The target is a DUF4864 domain-containing protein from Rhodospirillales, with this sequence: MVGVIQKQLDAFQGDRAAEAFGYASPGIQQMFGTPDNFLAMVRQGYAPVYRPRSVDFRELVTREGRIVQKVLFVGPDGVPVIAEYFMQRQPDGSWRIDGCRLDRSGDESA

The starting binder was a nanobody, numbered here sequentially along its chain: QVQLVESGGGLVQAGGSLRLSCAASGSIRSIDFEGWYRQAPGKQRELVAAIMDFGATLYADSVKGRFTLSRDNAKNTVYLQMNSLKPEDTAVYYCNVYSGRSYWGQGTQVTVSS

Co-folded model of the target and the binder:
């Protein structure tokens, strides 16, 4: 799971939209439709994920029956934020990212 | 049991305006994002505009500068203001909410006459 997140972060560094999009779950892929739409949303709304100054993988938890990888980001503004990556196992056993919520208040410490 | 209620579609002349509304009943607790899609005859459904849980918006290139997405959190309603409409905007417009799964409205027809 950490490997999938790290590979997507690396793809963002190179603006490799198709590669980054490929790590998203089928549901997320259907929502955005194209890799370019997906990358555009990340660039516009997920600055700490798009261009992190630091990445610290935190605990893996289960929330509401979903597997969540917590990641501490420091983005371009130097402000730390916790991201919650909702992970989805595929039929072939591989993992995909089924969502990413940013925690602005830090109340997602559990 | 979440239901999405769409309104505001119709027939309009080119250059005109329409405002679509999507109200969610049953209050979805954790919305990852929500938005509008459209599907013209013989084409695949495409994303038109979306808003994320923290307020960021995304627009398809074909509608930038003409369409504006906004959200009324008190009413749990998302609006799509469509200005400078073109015949190419003719499609069925679908409201969508994603929260661990997709919830779709039934669609509303928008027809732009030349």

The target site spans a largely hydrophobic helical surface (Ile28, Met31, Phe32, Asn37, Met41), the loop residue Tyr46, and strands bearing Arg66, Asp98 and Arg101. All structures and effects on binding were computed, and none was tested experimentally.

## Step 1: positions 31 and 52

With isoleucine 31 to tyrosine in CDR1 and methionine 52 to asparagine in CDR2, predicted binding strengthened greatly, and both edits were kept. The starting nanobody had no reliable placement on the target. Now its Asn52 lay against target Met41 and hydrogen-bonded to Tyr46, while its Tyr31 only grazed target Arg101. Neither edit was tested alone.

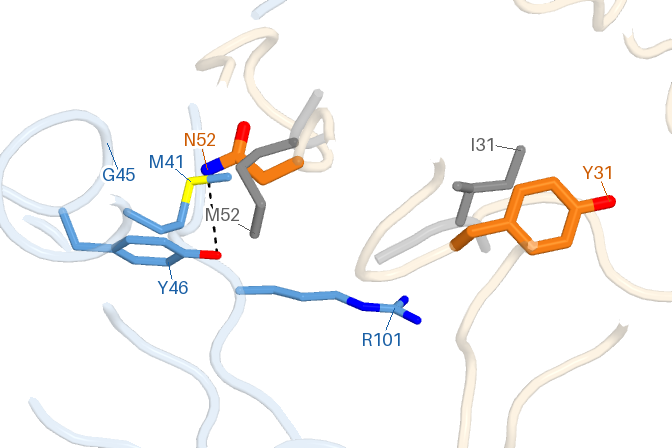
Methionine 52 to asparagine and isoleucine 31 to tyrosine, with old side chains gray, new ones orange, and target Met41, Tyr46 and Arg101 blue. The close-ups each come from a single predicted structure, whose polar contacts are dashed; the text goes by what most predictions agree on, which may be fewer bonds.

## Step 2: position 98

The tyrosine 98 to phenylalanine variant, in CDR3, lost much of its predicted affinity and was dropped. The ring still contacted target Gly27, Ile28, Met31 and Asp98, but without its hydroxyl it could not hydrogen-bond to that aspartate. Binder Asn52 also left target Met41. The hydroxyl probably helped hold the pose.

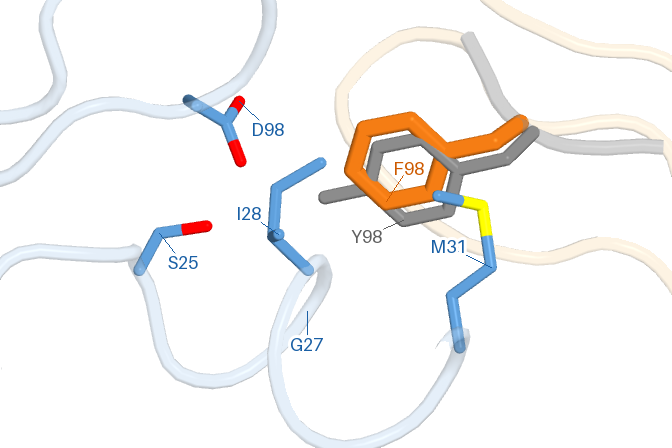
Tyrosine 98 to phenylalanine, with target Ile28, Met31 and Asp98.

## Step 3: position 32

Aspartate 32 to leucine, in CDR1, brought a large predicted gain and was carried forward. The aspartate had formed salt bridges with target Arg66 and Arg101. Leucine instead rested on Gly99 and Arg101, and binder Asp53 gained a salt bridge to Arg101. Nonpolar packing here, with the charge paired from CDR2, apparently suited the strand better.

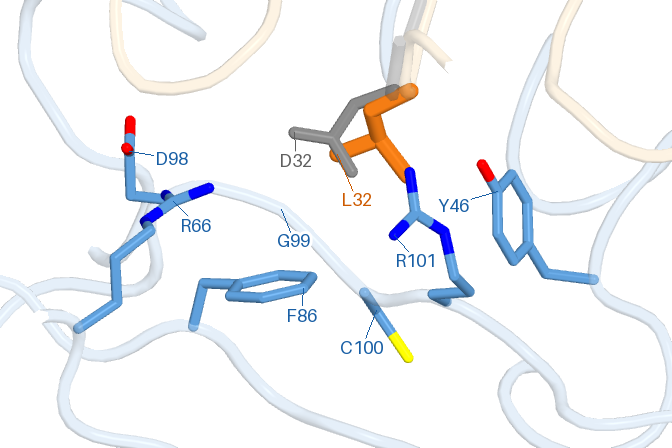
Aspartate 32 to leucine, with target Arg66, Gly99 and Arg101.

## Step 4: positions 53 and 96

Once aspartate 53 to asparagine (CDR2) and asparagine 96 to alanine (CDR3) were introduced, the modeled binder became weaker, and both were discarded. Asn53 traded the salt bridge with target Arg101 for packing on it and a hydrogen bond to the Leu102 backbone. Position 96 skimmed target Met31 either way. Despite new contacts elsewhere, binder Phe33 lost target Ile28, Met41 and Tyr46, so more than charge may have mattered.

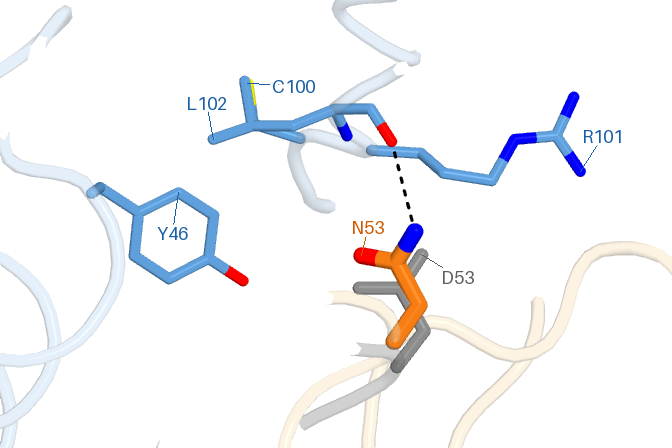
Aspartate 53 to asparagine, with target Arg101 and Leu102.

## Step 5: positions 56 and 100

Against the best design so far, alanine 56 to tryptophan (CDR2) with glycine 100 to glutamine (CDR3) ranked far lower for predicted binding. Both original residues had made only glancing contact. Trp56 pressed on target Gln44 and Gly45, and Gln100 on Arg66, but binder Asn52 lost its hydrogen bond to target Tyr46. Either larger side chain may have shifted the fit.

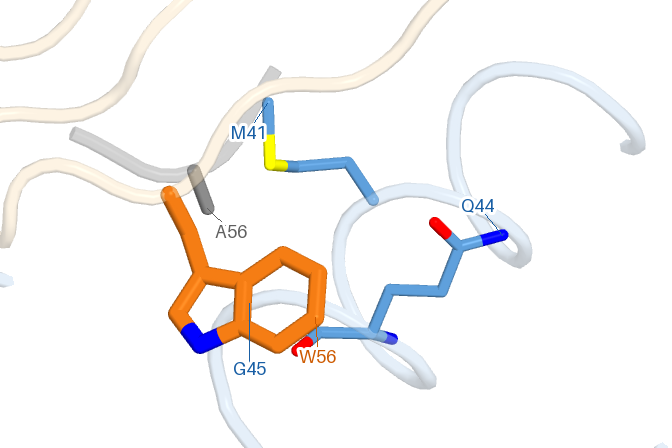
Alanine 56 to tryptophan, with target Met41, Gln44 and Gly45.

## Step 6: positions 52 and 54

With asparagine 52 to threonine and phenylalanine 54 to histidine, both in CDR2, binding was expected to weaken. Thr52 kept the packing on target Met41 and Tyr46 but not the hydrogen bond. Position 54 left target Arg104 to contact Tyr46 and hydrogen-bond to the Gly45 backbone, and binder Phe33 lost target Met41. The cost could not be assigned to either edit.

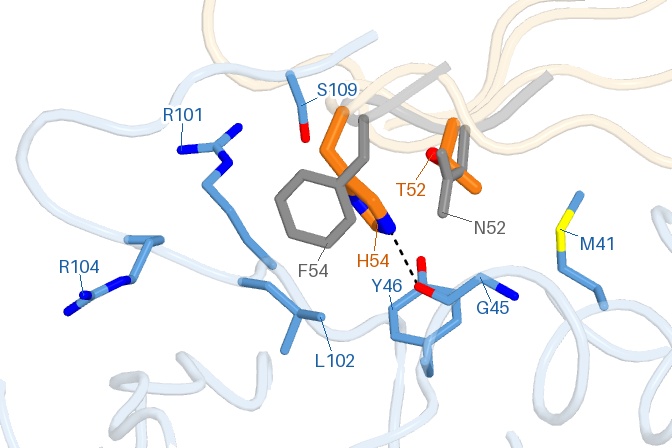
Asparagine 52 to threonine and phenylalanine 54 to histidine, with target Gly45, Tyr46 and Arg104.

## Step 7: position 52

The asparagine 52 to histidine variant lost a great deal of predicted affinity. Histidine kept the hydrogen bond to target Tyr46 and added one to the Cys100 backbone, but left Met41. Binder Phe33 lost target Tyr46, and binder Phe54 moved from target Arg104 to Tyr46. Hydrogen bonding alone seemed insufficient when a bulkier ring disturbed its neighbors.

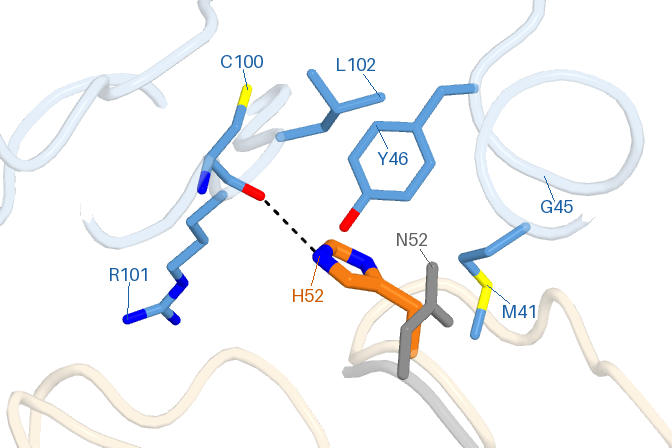
Asparagine 52 to histidine, with target Met41, Tyr46 and Cys100.

## Step 8: position 58

For leucine 58 to arginine, in CDR2, the verdict was a large predicted loss. Leucine had rested on target Phe32, Asn37 and Met41, whereas the variant could not be placed reliably. A long, charged side chain probably fitted poorly on this mostly nonpolar patch.

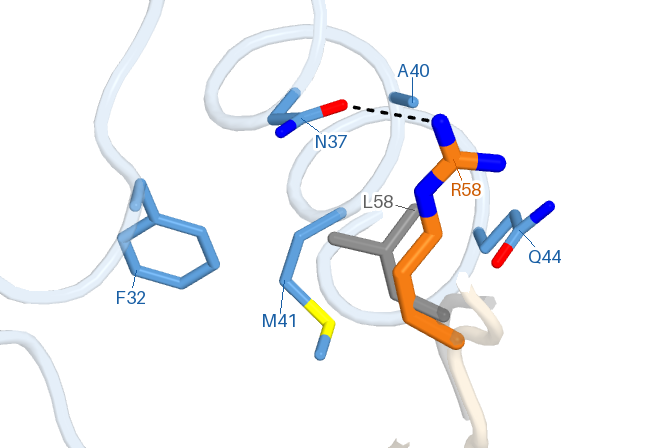
Leucine 58 to arginine, with target Phe32, Asn37 and Met41.

## Step 9: position 58

Once leucine 58 to isoleucine was introduced, the modeled binder became tighter, making it the best design so far. Isoleucine retained target Phe32, Asn37 and Met41 and added Ala40. Binder Leu47 also settled against target Asn37, and binder Ala56 against target Gln44. Branching nearer the backbone apparently matched the helix better at the same size.

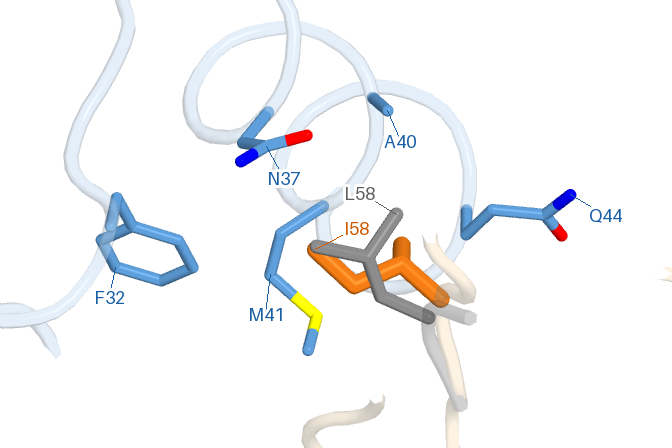
Leucine 58 to isoleucine, with target Phe32, Asn37, Ala40 and Met41.

## Step 10: position 53

Aspartate 53 to leucine ranked below the best design so far for predicted binding. Leucine touched target Arg101 but could not form the salt bridge, and binder Asn52 switched its hydrogen bond from target Tyr46 to the Gly45 backbone. Together with step 4, this suggested that a negative charge was useful here.

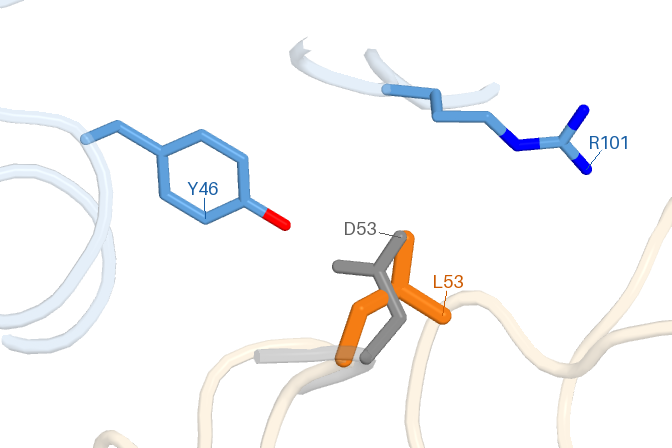
Aspartate 53 to leucine, with target Tyr46 and Arg101.

## Step 11: position 52

With asparagine 52 to proline, binding was expected to weaken sharply. No dependable pose remained. Proline could not reproduce the hydrogen bond to target Tyr46, and its rigid ring may also have distorted CDR2.

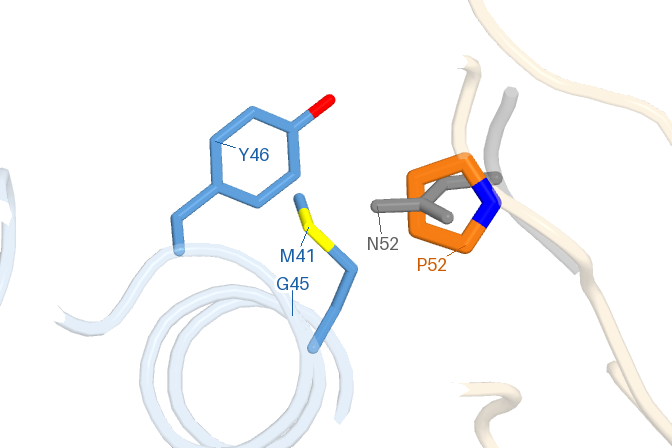
Asparagine 52 to proline, with target Met41, Gly45 and Tyr46.

## Step 12: positions 33 and 57

The variant with phenylalanine 33 to alanine (CDR1) and threonine 57 to isoleucine (CDR2) lost much predicted affinity. Its placement became uncertain. Phe33 had bridged target Ile28, Met31, Phe32, Met41 and Tyr46, while Thr57 had only brushed Gln44. Removing the ring was the likelier cause, though the edits were not separated.

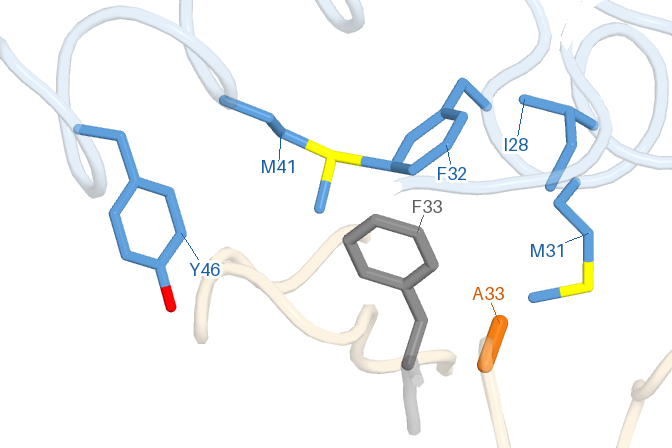
Phenylalanine 33 to alanine, with target Ile28, Met31, Phe32, Met41 and Tyr46.

## Step 13: position 33

Phenylalanine 33 to tryptophan gave a large predicted loss. The bigger ring held target Phe32 and Met41 but lost Ile28, Met31 and Tyr46. In the binder framework, Tyr37 lost its packing and hydrogen bond with target Met31, and Leu47 left target Asn37. Tryptophan was probably too large to seat fully.

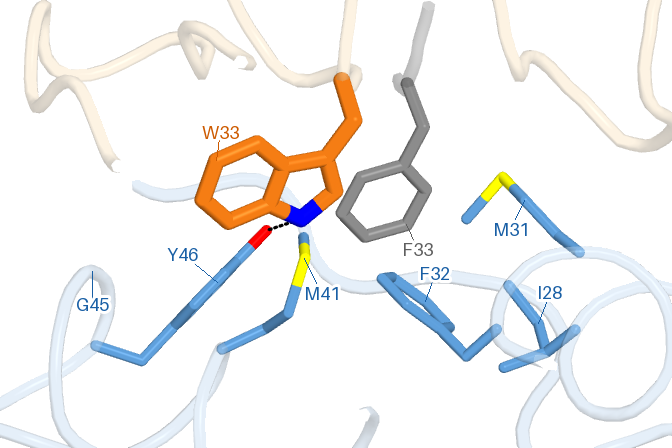
Phenylalanine 33 to tryptophan, with target Ile28, Met31, Phe32, Met41 and Tyr46.

## Step 14: position 100

Once glycine 100 to leucine was introduced, the modeled binder became weaker. Glycine had lain lightly against target Arg66 and Asp98, while leucine reached Phe86. The contacts did not explain the loss, though CDR3 may need glycine's backbone freedom.

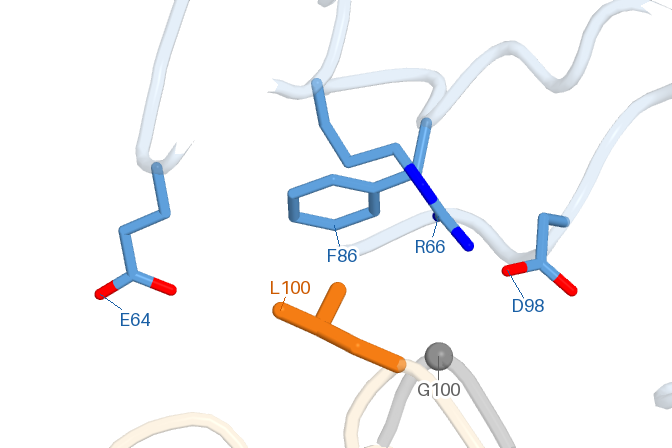
Glycine 100 to leucine, with target Arg66, Phe86 and Asp98.

## Step 15: position 52

Asparagine 52 to isoleucine ranked far below the best design so far for predicted binding. The model found no trustworthy pose. Like the original methionine, isoleucine offered no polar partner for target Tyr46, suggesting that hydrophobic packing could not replace the small amide.

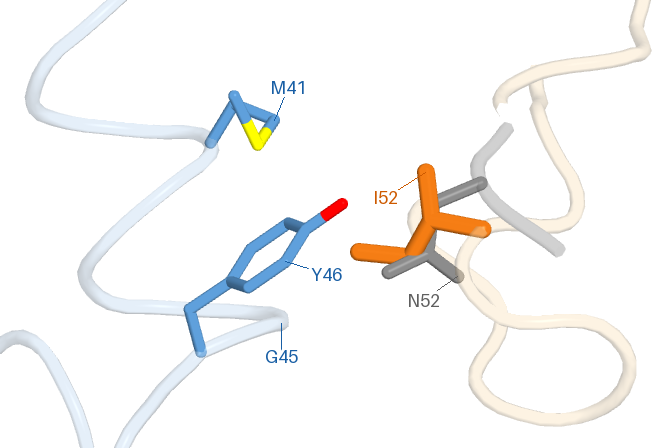
Asparagine 52 to isoleucine, with target Met41, Gly45 and Tyr46.

## Step 16: position 58

With isoleucine 58 to alanine, binding was expected to weaken greatly. Alanine kept target Met41 but no longer reached Phe32, Asn37 or Ala40, and binder Asn52 lost its hydrogen bond to target Tyr46. Nonpolar bulk here seemed to steady the rest of CDR2.

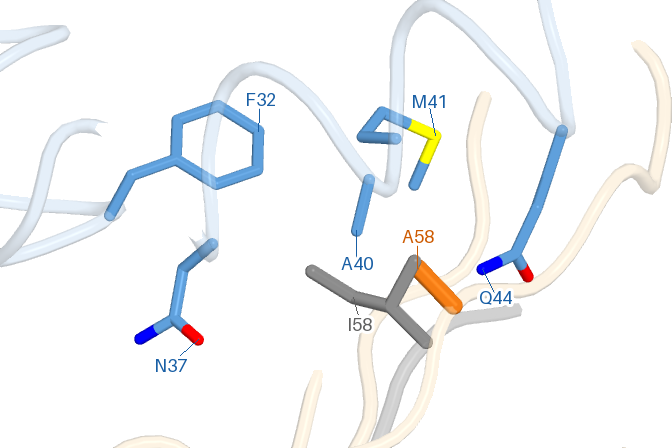
Isoleucine 58 to alanine, with target Phe32, Asn37, Ala40 and Met41.

## Step 17: positions 100 and 102

The variant with glycine 100 to lysine and serine 102 to tryptophan, both in CDR3, lost much predicted affinity. Lys100 lay against target Arg66. Serine had made no lasting contact, but Trp102 packed against and hydrogen-bonded to target Gln30, and binder Tyr37 and Asn96 also gained contacts. These gains left the loss unexplained, although lysine beside arginine may have been repulsive.

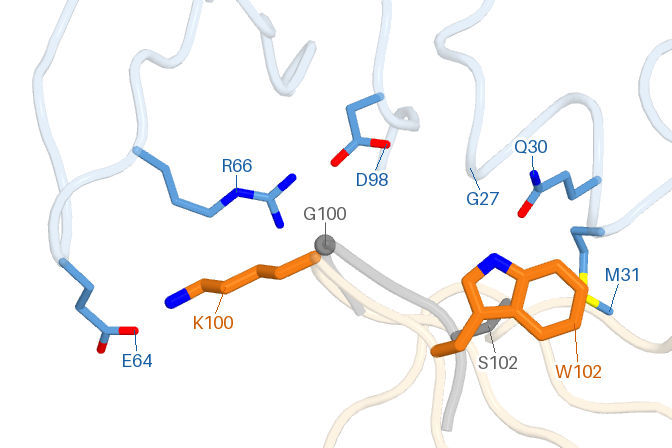
Glycine 100 to lysine and serine 102 to tryptophan, with target Gln30 and Arg66.

## What the predictions favor

The best design overall came from step 9: QVQLVESGGGLVQAGGSLRLSCAASGSIRSYLFEGWYRQAPGKQRELVAAINDFGATIYADSVKGRFTLSRDNAKNTVYLQMNSLKPEDTAVYYCNVYSGRSYWGQGTQVTVSS

It carried Tyr31, Leu32, Asn52 and Ile58, had a confidently modeled interface, and far outranked the start for predicted binding.

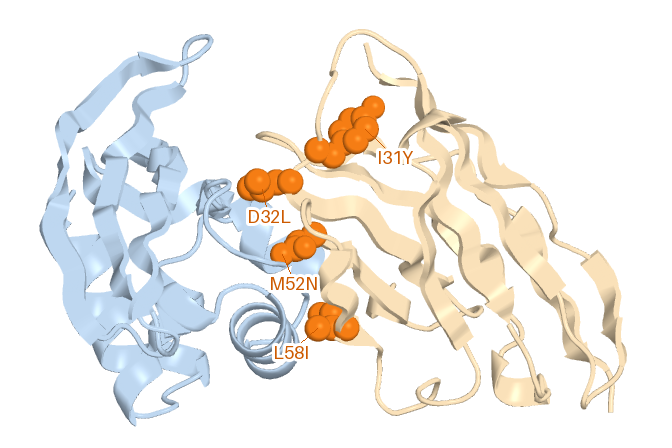
The final complex, with the target pale blue, the binder pale orange, and side chains that differ from the start as orange spheres.

On the target's helices, the predictions favor closely fitted hydrophobic groups: phenylalanine at binder position 33 and isoleucine at 58, supported by framework Tyr37 and Leu47. Along the strands, they favor leucine at binder position 32, with aspartate at 53 to pair with target Arg101. The preferred hydrogen bonds run from binder Asn52 to target Tyr46 and from binder Tyr98 to target Asp98.

They argue against replacing binder Asn52, enlarging Phe33, shrinking or charging position 58, neutralizing Asp53, or removing the Tyr98 hydroxyl. Every variant that replaced binder Gly100 also fared worse, though only leucine was tested alone. Added contacts are best avoided when they disturb this central packing and its polar anchors.